# Shaping a minibinder against YsnE

The binder covers a surface of loops, strands and helices on YsnE, a putative bacterial N-acetyltransferase. Every structure and outcome here is a computed estimate, and none comes from an experiment.

Target sequence: MLVTTIREIQPKDNENVARVIRKVLEDLGVPKVGTAYADKALDQMFENYDVPRADYFVAEENGRIIGCAGIAQLENYEGNVCELQKMYFLEEARGKGLGIKMINRCLDRATEYGYEHCYLETMPYMEDAQKLYLKSGFHYIKEPMGNTGHYSCPVWMLKSL

Starting binder, 73 residues: QPIEFESPEAQRRFYYKYKALLERLIRWLERDGEDPELIERFKRLLREMEEKGPYDISALEPYIRSGKFPGIF

Computed backbone of the complex, before any changes:
């Protein structure tokens, strides 16, 4: 029987999480040089989220990590807003309702931390991501929040918690 | 650090993949009746990509680099 769970990341998960993220980036055609693919921070996802008001979660099926996502305080923004971050699922994880379950876990944790809103940035892939965020109660907004010096144009979304 | 694709063909495939996705996003937003200003922003990105062609990905470069992109599915 396949058993699928969503749980908090542990230090032992770092290697497998990094493998999942890089596999997804590779499937998207993201170049390995000059991009997030080469970012060594991807190898330390447990440590990256071991900070106040942040958590990273993994989706596990029969002991194998097949997806992940997290929340943290939105950087460079003084409002009480978290960001849904680094949400990646292997193709084999599709069609199992794991995306909505992961988002709900992240949003429940953000509510527990007292955040008032959740922000995300995304691109449209195969329709699934944006439909998922709309179903989860996010709406499009006209400007990015928490400007980091790079202006991504495609999609910014926000949900009241 | 400069973005380096494995080949010109890989860069071309990336360009046309994201151009098609952006075109589909625009059509979907138009059907959904979303804010015309939001839609126009994505149309400007599409025009910039078309003007620059498949071997100049600078229109897409900021969000490829950012670590907040692309990961959502």
């Amino acid at each position: 029987m396949l058993v699928t769970t969503i749980r908090e990341i542990q230090p032992k998960d770092n290697e497998n999480v990094a493998r999942v993220i890089r596999k997804v980036l590779e499937d998207l055609g993201v170049p390995k040089v000059g991009t997030a693919y080469a970012d060594k921070a991807l190898d330390q996802m447990f440590e990256n989220y071991d900070v106040p008001r942040a958590d990273y979660f993994v989706a596990e099926e029969n002991g194998r990590i097949i997806g992940c996502a997290g929340i943290a305080q939105l950087e460079n923004y003084e409002g009480n807003v978290c960001e849904l971050q680094k949400m990646y699922f292997l193709e084999e994880a599709r069609g199992k309702g794991l995306g909505i379950k992961m988002i709900n876990r992240c949003l429940d944790r953000a509510t527990e931390y007292g955040y008032e809103h959740c922000y995300l940035e995304t691109m449209p892939y195969m329709e699934d991501a944006q439909k998922l965020y709309l179903k989860s109660g996010f709406h499009y907004i006209k400007e990015p929040m928490g400007n980091t010096g790079h202006y991504s144009c495609p999609v910014w979304m926000l949900k009241s918690l | 650090q400069p973005i380096e694709f494995e080949s010109p063909e890989a860069q071309r495939r990336f360009y046309y993949k994201y151009k098609a996705l952006l075109e589909r996003l625009i059509r979907w937003l138009e059907r959904d009746g979303e804010d015309p200003e939001l839609i126009e922003r994505f149309k400007r990105l599409l025009r910039e990509m078309e003007e620059k062609g498949p071997y100049d990905i600078s229109a897409l470069e900021p969000y490829i680099r950012s670590g907040k992109f692309p990961g959502i599915f």

Each variant is made from the incumbent, the best design so far, and compared with it. Replacements carry forward only when a variant becomes the incumbent. Residues belong to the binder unless marked as the target's.

## Y18→W + L25→K + F73→V

Q: In helix 1, Y18 rests on target M123 and Y125, and L25 on target P124 and Q130. Terminal F73 grazes the target. What do tryptophan, lysine and valine do?

A: Predicted affinity falls. W18 hydrogen-bonds to the target's L28 backbone, K25 bonds to target Q130 and Y140, and V73 meets target F89 and L132. Packing lost by position 18 on target M123 and by L29 on target Y140 may outweigh these gains.

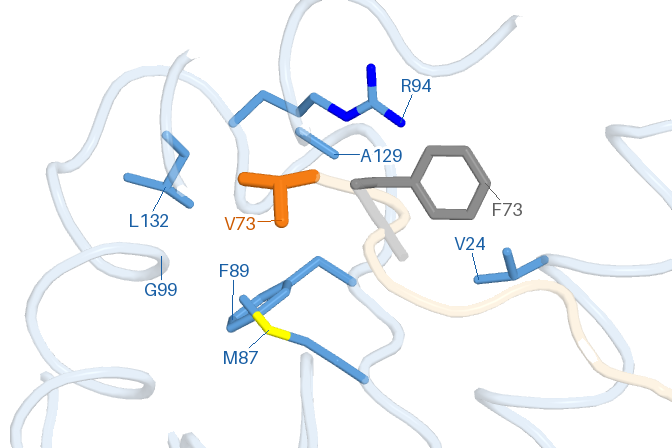
F73→V near target F89 and L132, with the old side chain gray, the new one orange and target residues blue. These views use one predicted model apiece and draw its polar contacts as dashes; the text goes by what most predictions agree on, which may be fewer bonds.

## E34→D

Q: Loop residue E34 leans on target Y140. Does a shorter acid matter?

A: Predicted affinity holds steady. D34 has no lasting contact and D35 loses its salt bridge to target K142, suggesting that these contacts are dispensable or offset elsewhere.

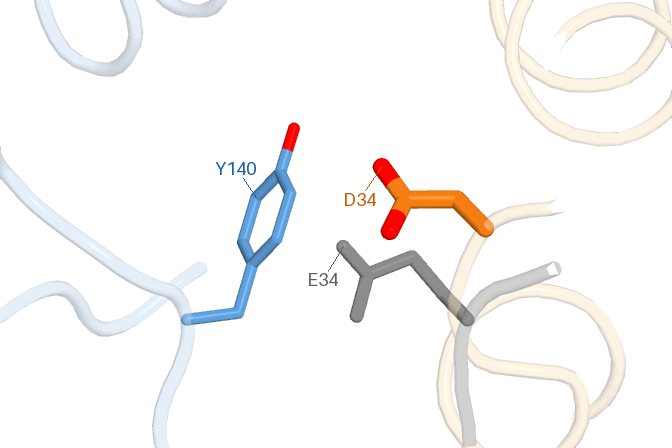
E34→D beside target Y140.

## K68→R

Q: K68, in the C-terminal loop, forms a salt bridge with target E83. How does arginine compare?

A: The prediction is about the same. R68 pairs with both target E83 and E121, but lysine may already supply the useful charge.

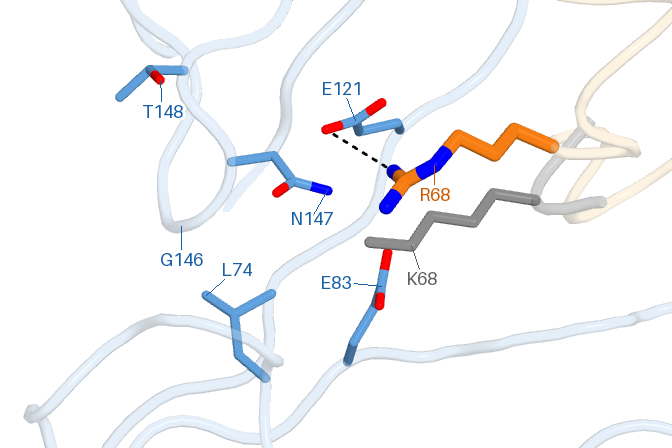
K68→R beside target E83 and E121.

## Y63→I

Q: Y63 in helix 3 lies against target M123, S152 and P154. What happens with isoleucine?

A: Predicted affinity rises, making this the incumbent. I63 contacts target M123, P124 and S152. A wholly nonpolar side chain probably suits this methionine and proline surface.

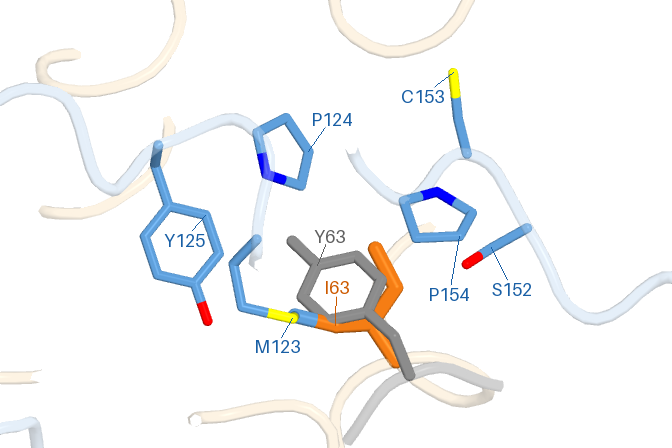
Y63→I among target M123, P124 and S152.

## K17→M + L21→G + F69→Y

Q: In helix 1, K17 hydrogen-bonds to the target's D27 backbone and L21 touches target Y125. Loop residue F69 meets target L25, Y88 and M123. How do methionine, glycine and tyrosine fare?

A: This variant is expected to be a stronger binder and becomes the incumbent. M17 takes over packing against target Y125 as G21 recedes, while Y69 contacts target L25, V30 and M123. The rearranged nonpolar contacts may help, though no replacement is isolated.

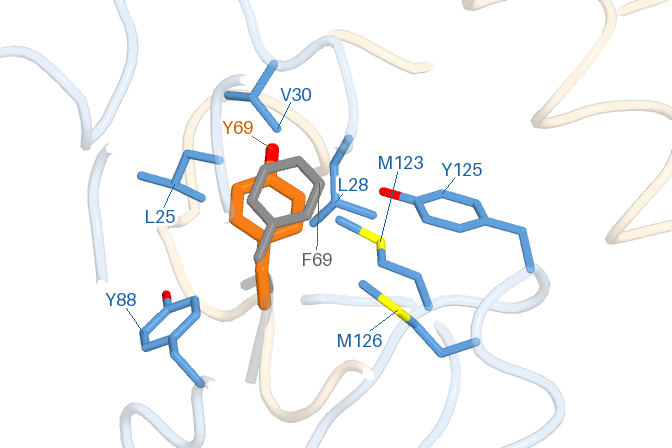
F69→Y among target L25, V30 and M123.

## R41→W + I63→F + P70→Q

Q: R41 in helix 2 bonds to the target's P154 backbone and lies on target W156. I63 touches target M123 and C153, and loop residue P70 target E121 and T122. What follows from two aromatics and a glutamine?

A: Predicted affinity hardly moves. W41 and F63 preserve the old contacts, and Q70 hydrogen-bonds to the target backbone at L84, Q85, K86 and E121. Those bonds may only repay the cost of shedding water.

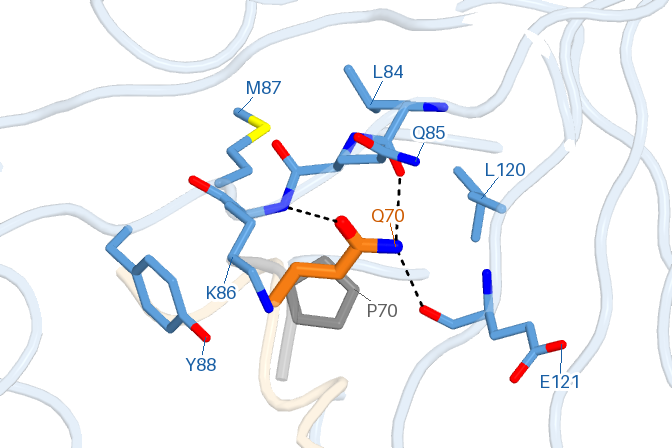
P70→Q near target L84, Q85, K86 and E121.

## P2→Y + G71→M

Q: In the terminal loops, P2 skims target V33 and G34, and G71 shares a backbone hydrogen bond with target M87. What does added bulk do?

A: Expected binding stays level. Y2 remains peripheral, while M71 swaps the backbone bond for contact with target Y88, possibly an even trade.

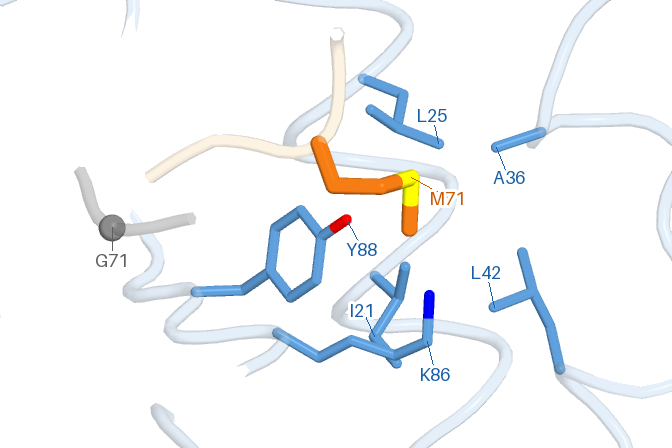
G71→M near target K86 and Y88, with the old binder overlaid on the new pose.

## L22→K

Q: L22 in helix 1 sits against target P124. What is the effect of lysine?

A: Predicted affinity falls sharply. K22 still reaches target P124, so the likely cause is the cost of holding a charge against a nonpolar ring, away from water.

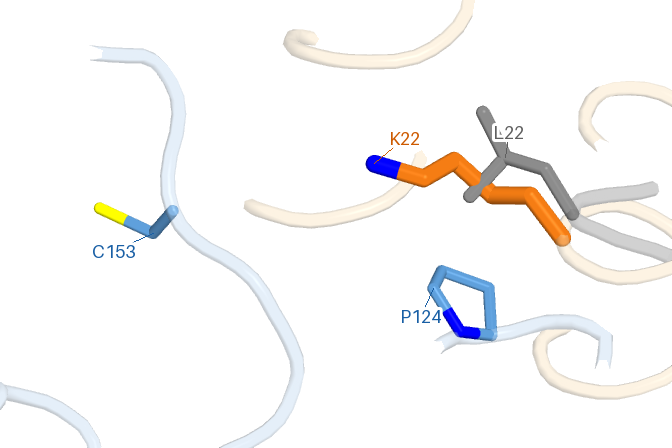
L22→K beside target P124 and C153.

## Y18→W + F42→M + I64→V

Q: Y18 touches target P124 and Y125, F42 in helix 2 target V155, and I64 in helix 3 target P31. How do tryptophan, methionine and valine compare?

A: The variant is expected to be a weaker binder. W18 adds target M123, M42 adds target P124 and P154, and V64 shifts to target T35. Meanwhile W28 leaves target Q130 and L38 leaves target K142, so the overall fit may suffer.

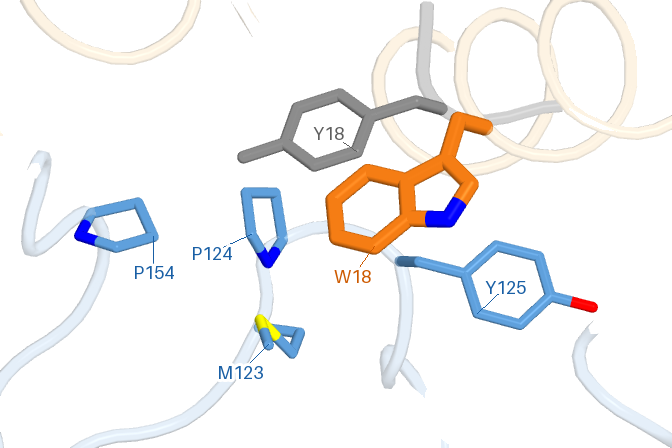
Y18→W against target M123, P124 and Y125.

## L25→G + R41→M + F42→V

Q: L25 covers target P124, R41 engages target P154 and W156, and F42 meets target V155. What comes of glycine, methionine and valine?

A: A much weaker binder is predicted. G25 scarcely reaches target P124, M41 lacks the backbone hydrogen bond, and V42 moves to target P124. R24 also loses its salt bridge to target E127. Trimming these side chains together probably leaves the interface underfilled.

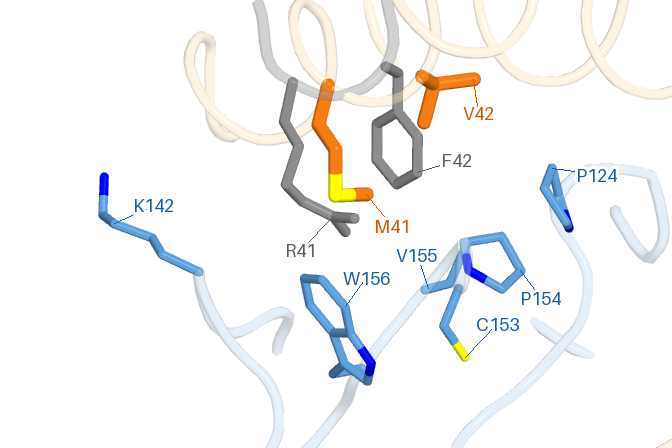
R41→M + F42→V near target P124, P154, V155 and W156.

## I3→L + Y18→Q + K68→I

Q: Loop residue I3 touches target P31 and G34, Y18 covers target P124 and Y125, and K68 pairs with target E83 and E121. What do leucine, glutamine and isoleucine bring?

A: Predicted affinity falls. L3 loses target P31, Q18 loses target P124, and I68 lies against target E121, T122 and Y151 without salt bridges. Any of these losses could contribute.

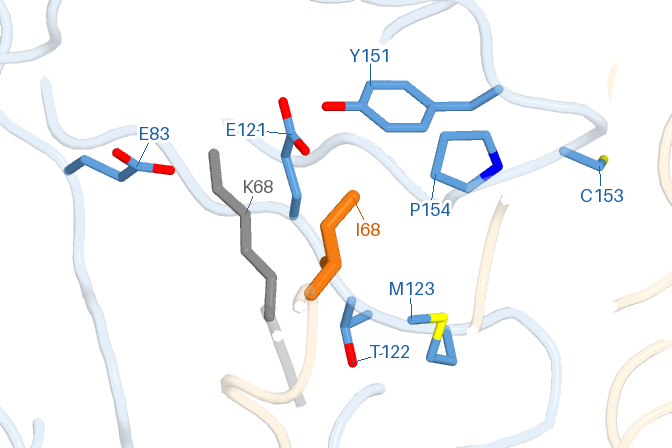
K68→I near target E83, E121 and Y151.

## F5→V + R41→Y

Q: Loop residue F5 rests on target P31, and R41 engages target P154 and W156. How do valine and tyrosine perform?

A: This is expected to be a weaker binder. Y41 keeps arginine's contacts, but V5 hardly reaches target P31, and I3 and F14 lose target G34 and G29 respectively. A loosened N-terminal region is a plausible cause.

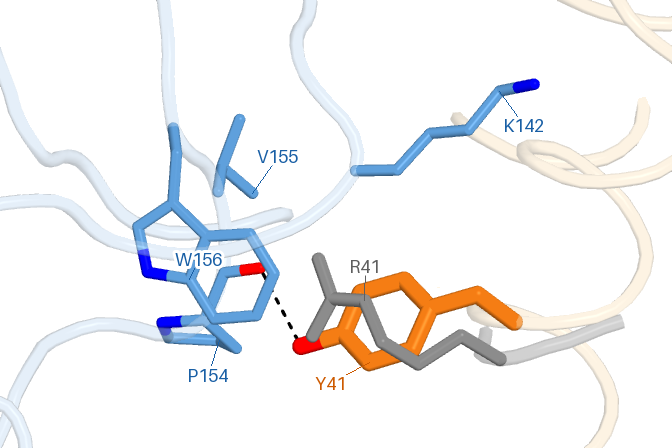
R41→Y beside target P154 and W156.

## Y18→F + I72→L

Q: Y18 lies on target P124 and Y125, while loop residue I72 brushes target M87, F89 and M126. What happens with phenylalanine and leucine?

A: Predicted affinity rises, and both replacements enter the incumbent. F18 keeps the same partners and L72 remains marginal, so the contacts do not explain the gain.

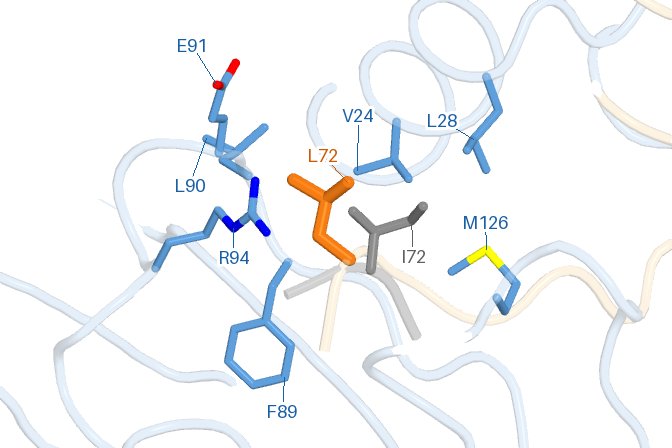
I72→L near target F89, E91 and M126.

## L38→I

Q: L38 in helix 2 touches target Y140 and K142. Does moving its branch point matter?

A: Predicted affinity is essentially unchanged. I38 adds target I141, and E34 and E37 gain contacts, perhaps balanced by those Q1 and D35 lose.

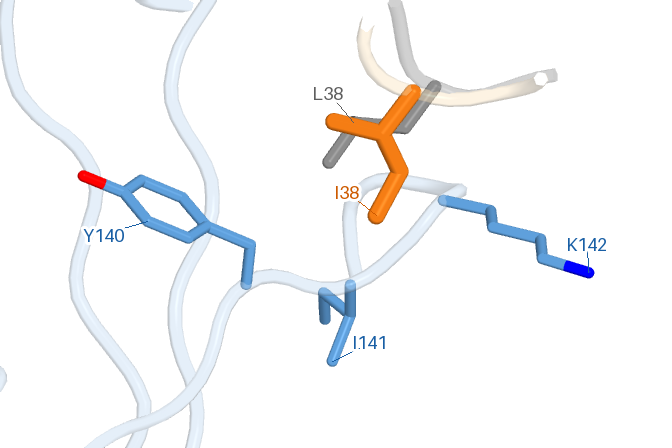
L38→I beside target Y140, I141 and K142.

## W28→F + Y69→P + L72→V

Q: W28 in helix 1 spans target E127, Q130, K131 and L134. Y69 contacts target L25, V30, M123 and Y88, and L72 makes only glancing contact. How do smaller residues fare?

A: They leave expected binding much as it is. F28 meets target L134 and Y140, P69 keeps a backbone bond to target Y88, and V72 bonds to the target's M87 backbone. New contacts may offset those surrendered.

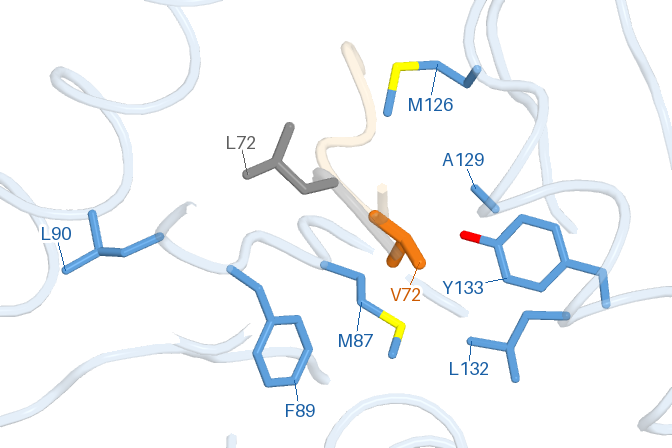
L72→V near target M87 and Y133.

## L25→T + P62→M

Q: L25 rests on target P124, and P62 in helix 3 on target Y151. What do threonine and methionine change?

A: Predicted affinity falls. T25 hydrogen-bonds to the target's P124 backbone, and M62 moves to target H150. As with lysine and glycine at position 25, losing leucine's nonpolar bulk may hurt, though it never changes alone.

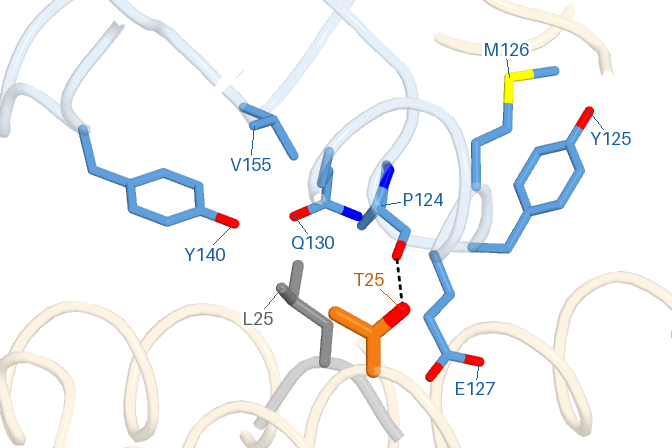
L25→T near target P124 and Q130.

## P70→K

Q: P70 sits against target T122 and M126. What does lysine do here?

A: The prediction barely shifts. K70 only skims target Q85 and K86, suggesting that proline's packing contributes little.

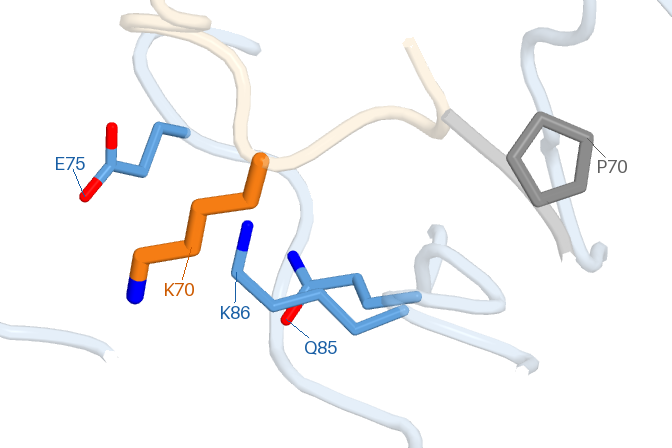
P70→K near target Q85 and K86, with the old binder overlaid on the new pose.

## W28→R + L38→I + I64→L

Q: W28 covers target E127, Q130, K131 and L134, L38 touches target Y140 and K142, and I64 meets target P31. What follows from arginine, isoleucine and leucine?

A: The variant is expected to be a stronger binder and becomes the incumbent. R28 hydrogen-bonds to target Q130 and Y140, I38 adds target I141, and L64 makes little contact. Since L38→I alone is neutral, arginine's bonds are a plausible explanation, but L64 or the combination could matter.

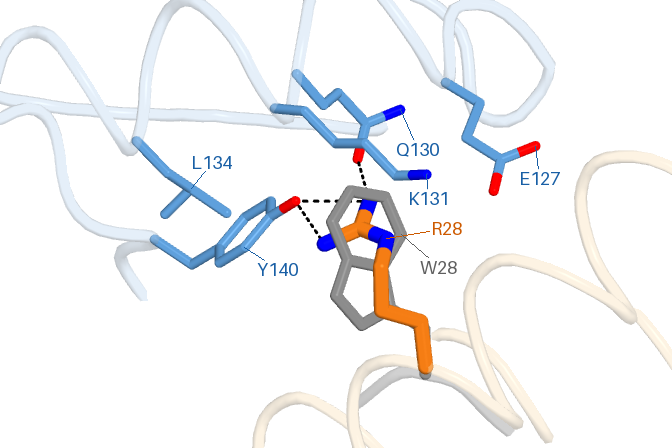
W28→R near target Q130, L134 and Y140.

## I63→M + K68→R

Q: I63 lies on target M123 and P154, and K68 pairs with target E83 and E121. How do methionine and arginine compare?

A: Predicted affinity stays about level. Both keep those partners, and R68 also touches target T148. Conserving nonpolar character and positive charge appears sufficient.

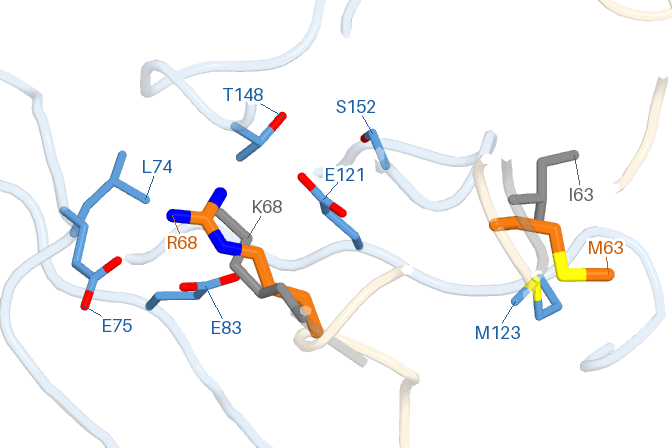
I63→M + K68→R near target M123, E83 and E121.

## What this target wants

The best design is the variant made by W28→R + L38→I + I64→L, which also inherits Y63→I, K17→M + L21→G + F69→Y and Y18→F + I72→L. It is expected to be a far stronger binder than the start, and its interface is modelled with confidence.

Final sequence: QPIEFESPEAQRRFYYMFKAGLERLIRRLERDGEDPEIIERFKRLLREMEEKGPYDISALEPILRSGKYPGLF

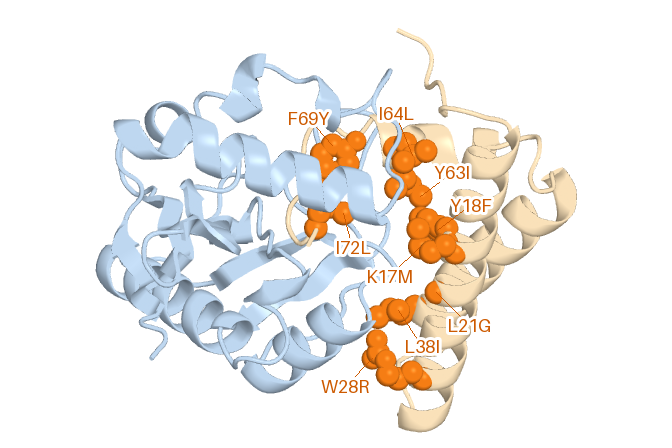
The final complex, with the target pale blue, the binder pale orange and side chains that differ from the start as orange spheres.

The predictions favor nonpolar cover for target M123, P124 and Y125, supplied by M17, F18, L22, L25 and I63. The clearest evidence comes from single replacements: leucine far outperforms lysine at position 22, and isoleucine outperforms tyrosine at 63. Combined replacements also support keeping F42 against target V155, and I3 and F5 against target P31.

Around this core, they favor a positive side chain at position 68 facing target E83 and E121, and possibly arginine at 28 bonding to target Q130 and Y140. Positions 34, 38 and 70 tolerate the replacements tried.

Above all, the predictions argue against lysine at position 22. Less directly, they disfavor polar or tiny residues at 25, tryptophan or glutamine at 18, and smaller side chains at 5 and 42. Extra hydrogen bonds alone do not reliably raise predicted affinity, especially when nonpolar packing is given up to make them.